# Designing a Nanobody Against a Four Helix Bundle Protein, Mutant by Mutant

Target, the four helix bundle protein from Flammeovirga: MEEVVETFWKNELKKDFPEHEKTLNHLFETLDHILDLARDYYLCKHQIRILERREKEELCNQYQETLDELHNELSYFIKKYSNQINYKSK

Starting binder, a nanobody numbered sequentially from its first residue: EVQLVESGGGLVQPGGSLRLSCAASGVTSGYNLMGWFRQAPGKGREFVATHLRLYSSSRTNYADSVKGRFTISRDNAGNSVYLQMNSLRAEDTAVYYCLFVNFDVGLPGEEYEYWGQGTQVTVSS

Predicted structure:
Amino acid sequence: MEEVVETFWKNELKKDFPEHEKTLNHLFETLDHILDLARDYYLCKHQIRILERREKEELCNQYQETLDELHNELSYFIKKYSNQINYKSK
Amino acid sequence: EVQLVESGGGLVQPGGSLRLSCAASGVTSGYNLMGWFRQAPGKGREFVATHLRLYSSSRTNYADSVKGRFTISRDNAGNSVYLQMNSLRAEDTAVYYCLFVNFDVGLPGEEYEYWGQGTQVTVSS
Repeated sequence: MEEVVETFWKNELKKDFPEHEKTLNHLFETLDHILDLARDYYLCKHQIRILERREKEELCNQYQETLDELHNELSYFIKKYSNQINYKSK
Repeated sequence: EVQLVESGGGLVQPGGSLRLSCAASGVTSGYNLMGWFRQAPGKGREFVATHLRLYSSSRTNYADSVKGRFTISRDNAGNSVYLQMNSLRAEDTAVYYCLFVNFDVGLPGEEYEYWGQGTQVTVSS
């Protein structure tokens, strides 16, 4: 059950970072903080979808602000660890 | 059922400070959004500040009109949220409402957003 849910949100994250799938696969196995960020990213996206259907515009905006922050943090870690992965892969 | 109790409102001069508190009961998850909206006479309810507890960290958002003057915080248990309001202005006069939003359960008809009854803040010289 938990493994199926983890696969779902991992796949959702790869849709928004499609050029970095290899790095993300590595990060999901090696850095616990990235798992928490990815989980939060998916949950915020899910909450936004529900709030949009319920026409809760201001609440959507609050979660969208957080989603943007999470996106930036994920981008930072992906770039940082992409350099480390390339070093080790060689 | 989540219940919210606000306190800390009052009358203050321009440039003064107030601290609002909101205590939540009936909370079943530590991953939720709490915050403050306000409503001035004759206006709609407007966003002030939010504190979102997540797995990775907590996140705060502020309305542009209060950035640098207001600070939202939450106690360690996460059941109370506070709004420190500094450098108060006449336009901050409003009823301030505490907000709680459940980590979404996705079921139709499930209550997911809860509001307090409000606390009056009046900034007057």

Every structure and every effect on binding described here was computed by a structural model, not measured, so each is a likely but unverified prediction.

## 1. E111→P

The first mutant carried one substitution, E111→P, in CDR3. In the starting design, which was also the first working design, E111 made no steady contact with the target.

Predicted binding was unchanged, and the working design stayed as it was. P111 found no steady contact either, although the binder's V105 now packed against target H46. Swapping one idle side chain for another probably left little to gain or lose.

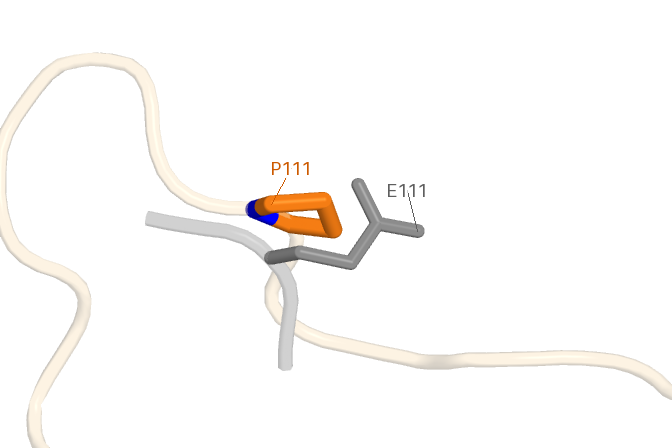
E111→P in close-up, with the old side chain in gray and the new one in orange; no target residue (these are drawn in blue) lies close enough to appear. In every panel, a dashed line is a polar contact in that particular model; a bond that most other predictions lack is treated as absent in the text.

## 2. T50→D

This substitution was in CDR2, where T50 formed a hydrogen bond with target Q62.

The mutant was expected to be a far weaker binder, and it was set aside. The model no longer gave a pose that could be trusted, so no new contacts can be described. One plausible reason is charge: D50 brought a negative group to a surface where acidic E58 lies close to Q62.

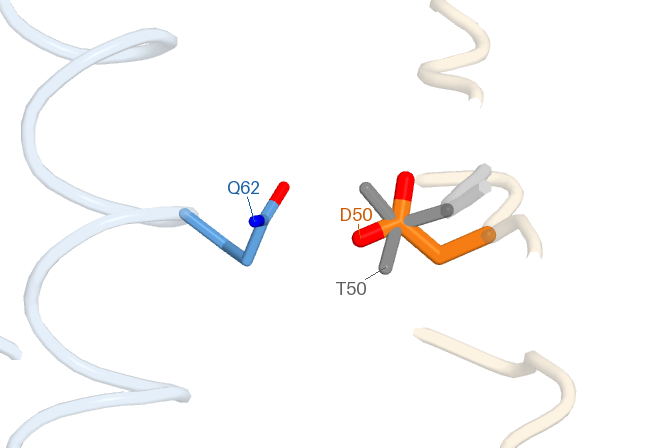
T50→D in close-up, with target Q62.

## 3. G106→L

G106 sat in CDR3 and made no steady contact with the target. The substitution gave this position a large, greasy side chain.

It was predicted to be harmless but no help, so the working design was kept. L106 packed against target H46, and the binder's F103 picked up target C44. The added contacts did not translate into stronger predicted binding, and they do not show why.

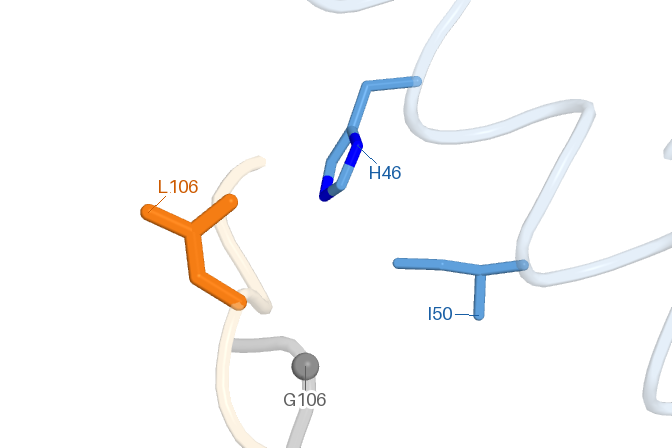
G106→L in close-up, with target H46 and I50.

## 4. L52→M

L52, in CDR2, packed against target Y63 and T66. The substitution exchanged one nonpolar side chain for another of similar size.

Predicted binding was improved, and L52→M was carried into the working design. M52 packed against the same two residues, Y63 and T66, so the contacts do not explain the gain. They show only that the nonpolar character of the position was preserved.

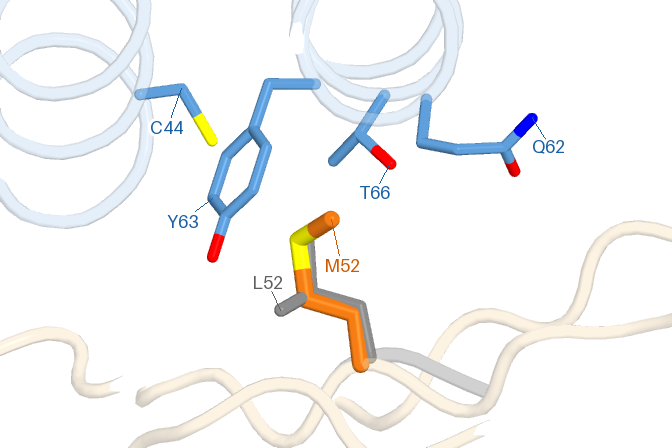
L52→M in close-up, with target C44, Q62, Y63 and T66.

## 5. L33→P and Y55→W

This mutant combined a substitution in CDR1 with one in CDR2. L33 packed against target Y63. Y55 packed against target D36, R39, D40 and L43, and its backbone formed a hydrogen bond with D40.

The pair was predicted to be very harmful, and neither substitution was kept. The model gave no dependable pose, so the new contacts are unknown. Proline's rigidity in CDR1 may have contributed, but the two substitutions were made together and the blame cannot be divided.

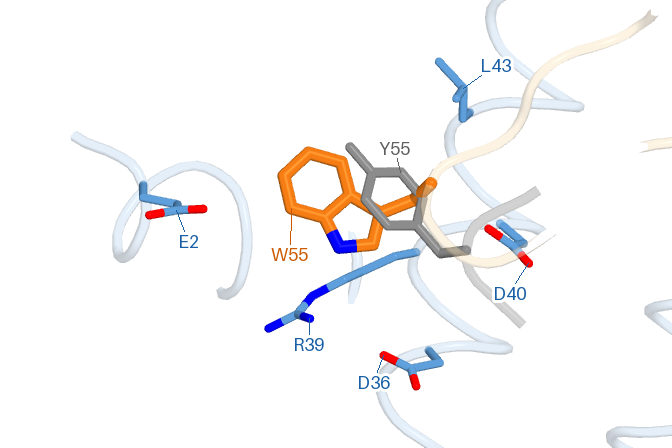
Y55→W in close-up, with target E2, D36, R39, D40 and L43.

## 6. R59→I

R59, in CDR2, formed salt bridges with two acidic target residues, E69 and E73. The substitution replaced its positive charge with a nonpolar side chain.

The mutant was expected to be a much weaker binder, and R59 was retained. I59 packed against target T66 instead. Nearby, Y55 lost its packing on D40 and L43, and S56 lost L37, while L54 gained C44. The likeliest reason is that isoleucine cannot answer the negative charges of E69 and E73.

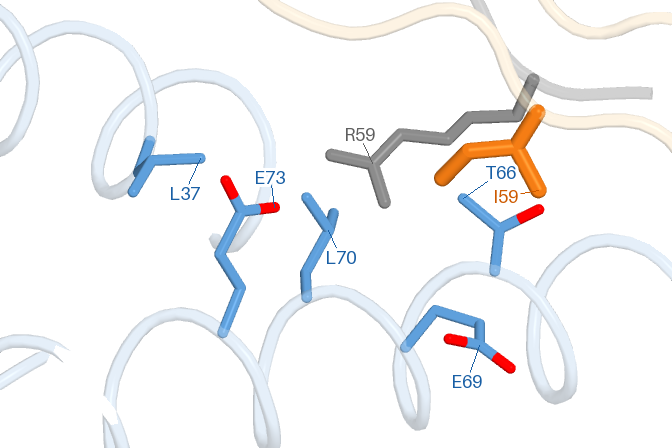
R59→I in close-up, with target L37, T66, E69, L70 and E73.

## 7. G106→S

Position 106 in CDR3 was changed again, this time to a small polar residue. In the working design, G106 came only marginally close to target I50.

Predicted binding stayed level, and the working design did not change. S106 had no steady contact. Elsewhere, the binder's F37 gained packing on target L59, and N61 gained a hydrogen bond to E65. With so little contact before or after, the position itself probably mattered little.

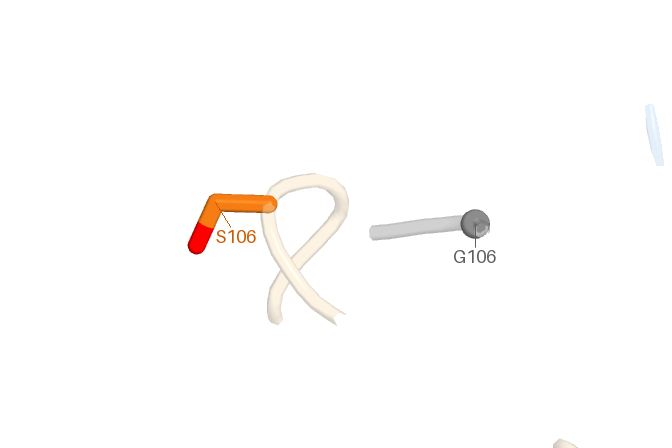
G106→S in close-up, with the old binder laid onto the new pose; no target residue is close enough to be drawn.

## 8. R59→S and F103→L

Here a CDR2 substitution was paired with one in CDR3. R59 held its salt bridges with target E69 and E73, while F103 packed against L43, C44 and Y63.

Predicted binding was greatly reduced, and the mutant was dropped. S59 only grazed T66, and L103 packed against Q47 alone. The binder's Y112 gained contacts with Q47, but F37, V101 and N102 each lost one. Loss of the charge at 59 is a likely contributor; how much the smaller, non-aromatic L103 added cannot be told from this pair.

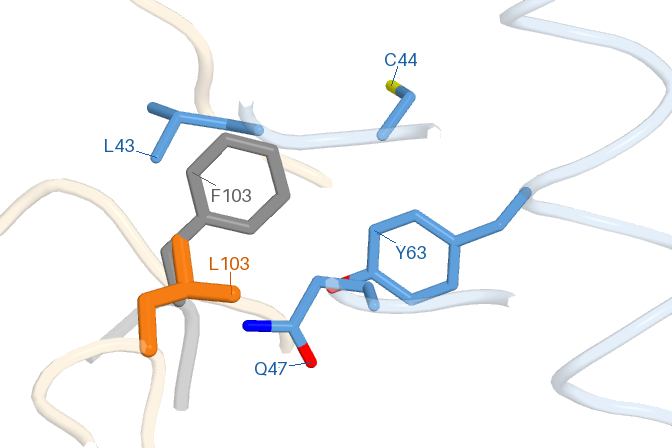
F103→L in close-up, with target L43, C44, Q47 and Y63.

## 9. L33→F and F103→W

Both substitutions enlarged nonpolar positions, one in CDR1 and one in CDR3. L33 packed against target Y63, and F103 against L43, C44 and Y63.

The mutant was predicted to bind about as well as the working design, which was therefore kept. F33 touched L59 as well as Y63. W103 kept all the old contacts and added packing and a hydrogen bond to D40. V101, however, lost its packing on L59. Larger aromatic groups seemed to fit here, but the wider contact brought no predicted gain.

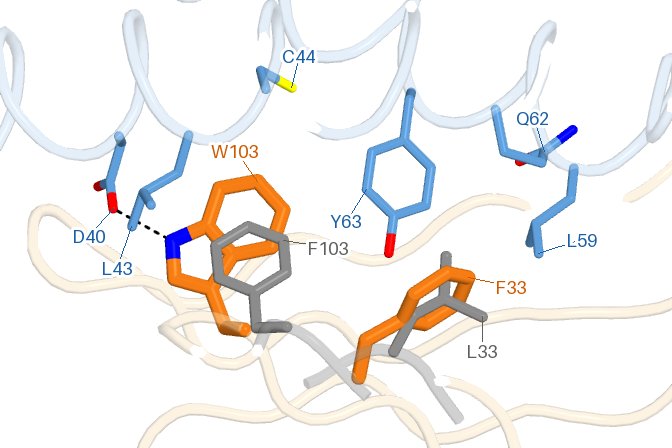
L33→F and F103→W in close-up, with target D40, L43, C44, L59, Q62 and Y63.

## 10. Y31→H and V101→H

This mutant placed histidine in both CDR1 and CDR3. Y31 had no steady contact with the target, while V101 packed against target L59.

Predicted binding was stronger, and both substitutions joined the working design. H31 still made no steady contact. H101 kept L59 and added Y63, through both packing and a hydrogen bond. The binder's L33 also gained L59, while N102 lost its backbone hydrogen bond to Q47 and Y112 its packing on R54. Histidine's mix of aromatic and polar character may suit the ground beside Y63, though the two substitutions were not tested apart.

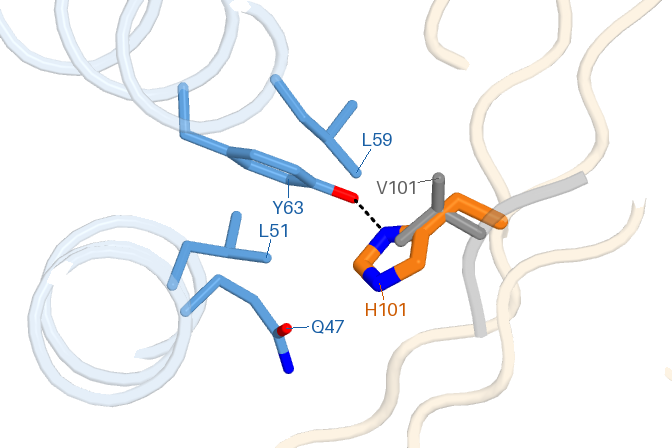
V101→H in close-up, with target Q47, L51, L59 and Y63.

## 11. M52→D and Y55→N

Two CDR2 positions changed together. M52 packed against target Q62, Y63 and T66. Y55 packed against D36, R39, D40 and L43, with a hydrogen bond to R39 and another from its backbone to D40.

This mutant was expected to be a far weaker binder, and the working design stood. D52 barely reached Y63 and T66. N55 hydrogen-bonded to D40 through both side chain and backbone, but lost L43 and the bond to R39. A charged group where a nonpolar one had packed is a probable cause, though the share owed to N55 is unknown.

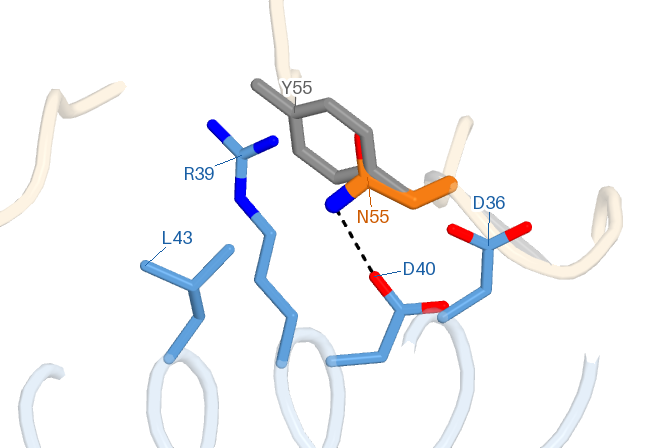
Y55→N in close-up, with target D36, R39, D40 and L43.

## 12. P108→G

P108, in CDR3, made no steady contact with the target. The substitution removed its side chain.

It was predicted to be harmless, with no gain, so P108 remained. G108 was equally free of steady contacts, which fits the flat result.

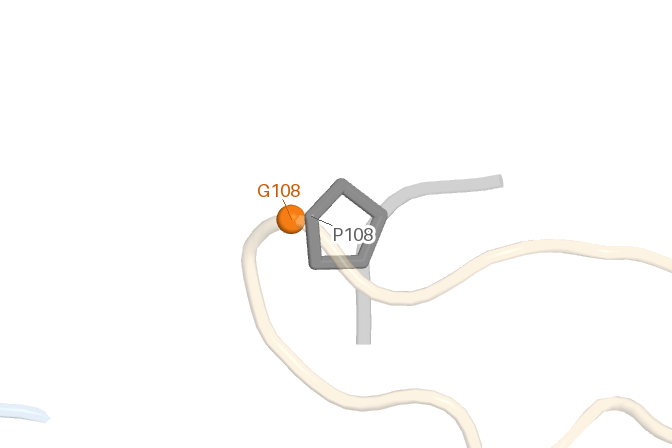
P108→G in close-up; no target residue is close enough to be drawn.

## 13. Y55→K

Y55 was now changed alone. In the working design it packed against target D36, R39, D40 and L43, hydrogen-bonded to R39, and formed a backbone hydrogen bond with D40.

Predicted binding was weaker, and Y55 was kept. K55 held on to D36 and the backbone bond to D40, but lost the rest. The binder's H31 moved into contact with R39, D40 and L43, without making up the difference. Lysine lacks tyrosine's aromatic ring, and its positive charge is a poor match for R39.

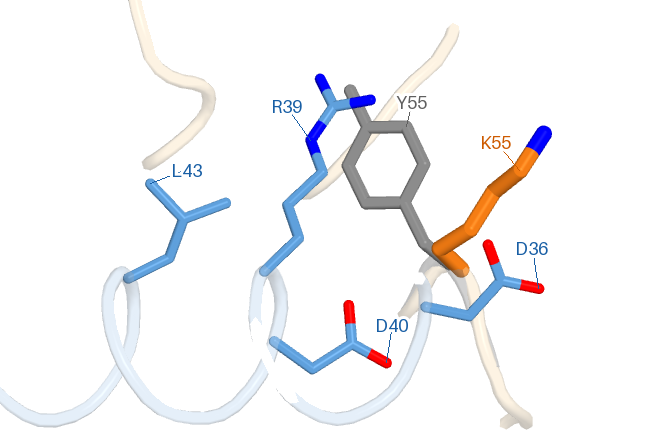
Y55→K in close-up, with target D36, R39, D40 and L43.

## 14. L54→K

L54, in CDR2, packed against target D40. The substitution gave it a long, positively charged side chain.

The prediction was no real change, and the working design was left alone. K54 packed against D40, T66 and L70. Around it, N61 and N102 gained hydrogen bonds to E65 and Q47, while L33 and F103 each lost a packing contact. These mixed shifts may have offset one another.

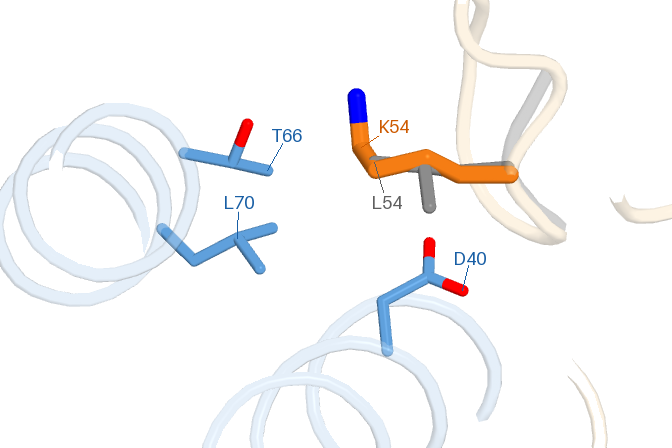
L54→K in close-up, with target D40, T66 and L70.

## 15. S56→R

S56, in CDR2, packed against target D36 and L37, and hydrogen-bonded to D40 through both side chain and backbone. The substitution replaced this small polar residue with a large, positively charged one.

It was predicted to be harmful, and S56 stayed. R56 gained a salt bridge with D36 and kept the backbone bond to D40, but lost L37 and the side-chain bond to D40. The new charge pair apparently did not repay those losses.

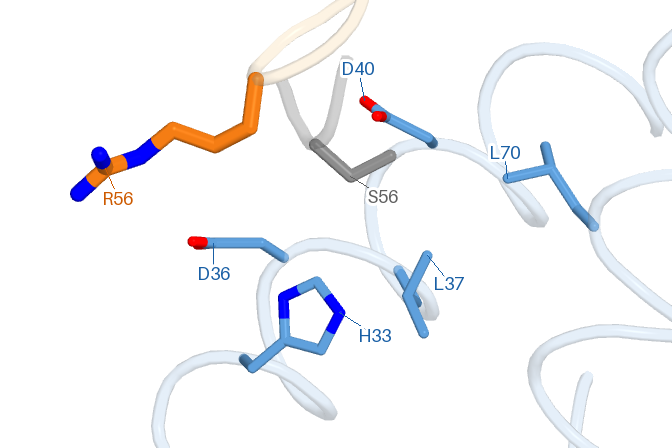
S56→R in close-up, with target H33, D36, L37, D40 and L70.

## 16. D104→L and E111→D

Both substitutions fell in CDR3. D104 scarcely met target Q47, while E111 now formed a salt bridge with R54.

Predicted binding was unchanged, and neither substitution was adopted. L104 and D111 had no steady contact, so the salt bridge was gone. It may have been worth little, though an effect of L104 could have masked its loss.

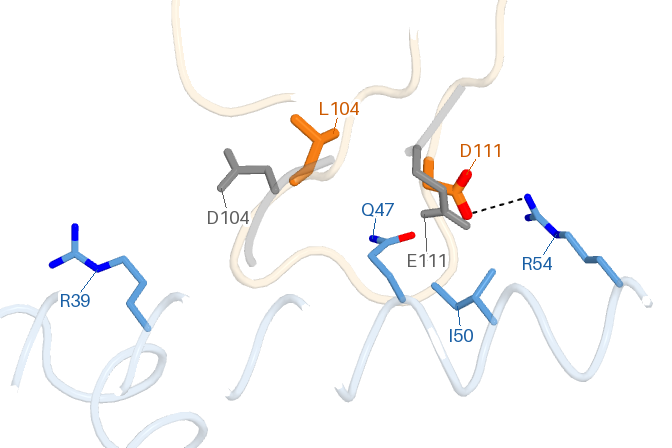
D104→L and E111→D in close-up, with target R39, Q47, I50 and R54.

## 17. P108→G and E111→P

This mutant joined two CDR3 substitutions already seen singly. P108 had no steady contact; E111 formed its salt bridge with target R54.

Predicted binding was improved, and both substitutions entered the working design. G108 still touched nothing steadily, but P111 packed against Q47 and I50. The binder's E110 took up a salt bridge with R54, and L107 packed against F8. Nonpolar proline plausibly suits I50. Each substitution alone had been neutral, E111→P in the earlier starting design, so the gain belongs to the pair.

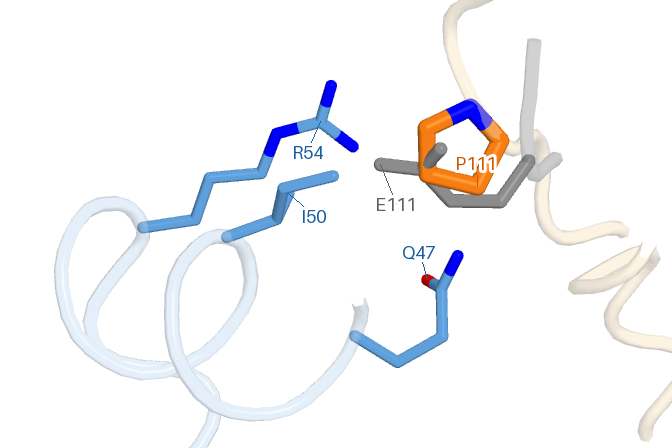
E111→P in close-up, with target Q47, I50 and R54.

## 18. Y55→T and R59→I

Two CDR2 positions changed here. Y55 packed against target D36, R39 and L43, hydrogen-bonded to R39, and bonded to D40 through its backbone. R59 formed salt bridges with E69 and E73 and packed against L70.

The mutant was expected to bind far more weakly, and it was rejected. T55 kept only D36 and the backbone bond; I59 packed against T66, E69 and L70. H31 gained contacts with D40 and L43, to no predicted benefit. The lost charge at 59 probably weighed heavily, as it had when R59→I was made alone, while the cost of T55 remains unclear.

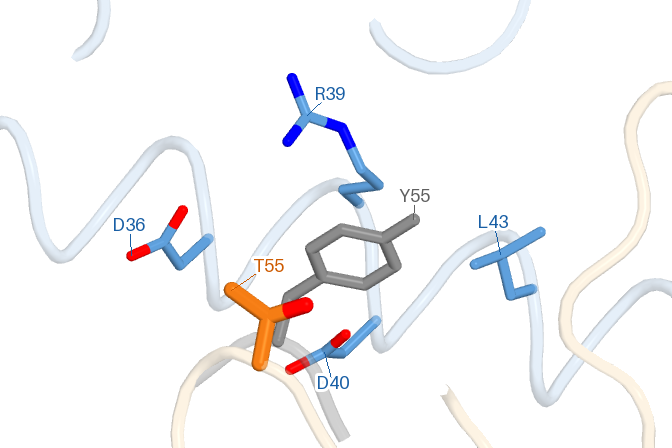
Y55→T in close-up, with target D36, R39, D40 and L43.

## 19. Y55→G and H101→S

The last mutant changed Y55 in CDR2, with the same contacts as before, and H101 in CDR3, which packed against target Q47, L59 and Y63 and hydrogen-bonded to Y63.

Predicted binding was greatly reduced, and the working design was retained. G55 kept only its backbone bond to D40. S101 still bonded to Y63 and packed against L59, but lost its packing on Q47 and Y63. Removing two ring-bearing side chains at once probably stripped away too much packing, though the two losses cannot be weighed separately.

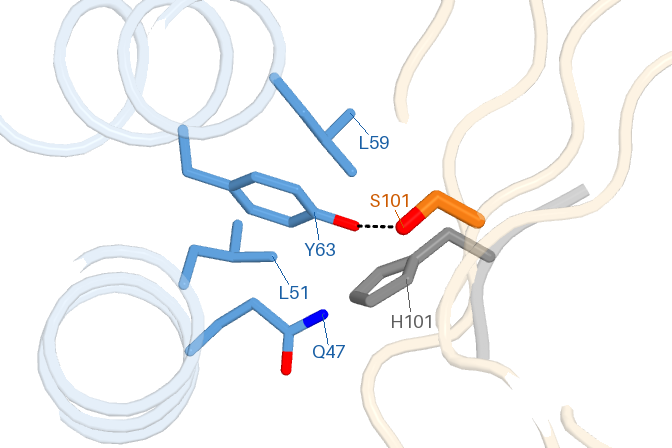
H101→S in close-up, with target Q47, L51, L59 and Y63.

## The overall best design

The best design was the mutant from trial 17. It combined L52→M, Y31→H, V101→H, P108→G and E111→P, and was predicted to be a far stronger binder than the starting design.

Final binder: EVQLVESGGGLVQPGGSLRLSCAASGVTSGHNLMGWFRQAPGKGREFVATHMRLYSSSRTNYADSVKGRFTISRDNAGNSVYLQMNSLRAEDTAVYYCLFHNFDVGLGGEPYEYWGQGTQVTVSS

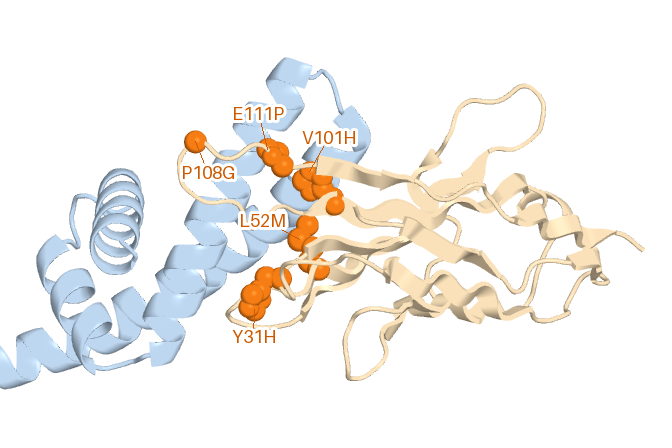
The whole final complex, with the target in pale blue, the binder in pale orange, and the side chains that differ from the start shown as orange spheres.

## What this target wants from a binder

The predictions favor a positive charge at binder position 59, facing target E69 and E73. Isoleucine was very harmful there even alone, and serine appeared in a mutant that fared just as badly.

At 55, they favor tyrosine, which joins aromatic packing to a hydrogen bond with R39. Lysine alone was harmful; tryptophan, asparagine, threonine and glycine all appeared in much weaker mutants, but always beside a second substitution. Next to it, 56 is best left small and polar, since arginine cost binding despite its new salt bridge.

Against Q62, Y63 and T66, the favored choices are a neutral, polar threonine at 50 and a nonpolar side chain at 52, methionine above leucine. Aspartate is best avoided at 50, and probably at 52. Position 33 suits a nonpolar residue, with leucine or phenylalanine acceptable and proline suspect. Position 103 suits a large aromatic one, either phenylalanine or tryptophan. Histidine at 101 is promising beside L59 and Y63, though it was always tested with another change.

Other positions are more forgiving. Leucine and lysine were equivalent at 54, and 106 accepted glycine, serine or leucine. At 111, proline paid off only together with glycine at 108, which is a reminder that a substitution neutral in one design may still be worth retesting in another.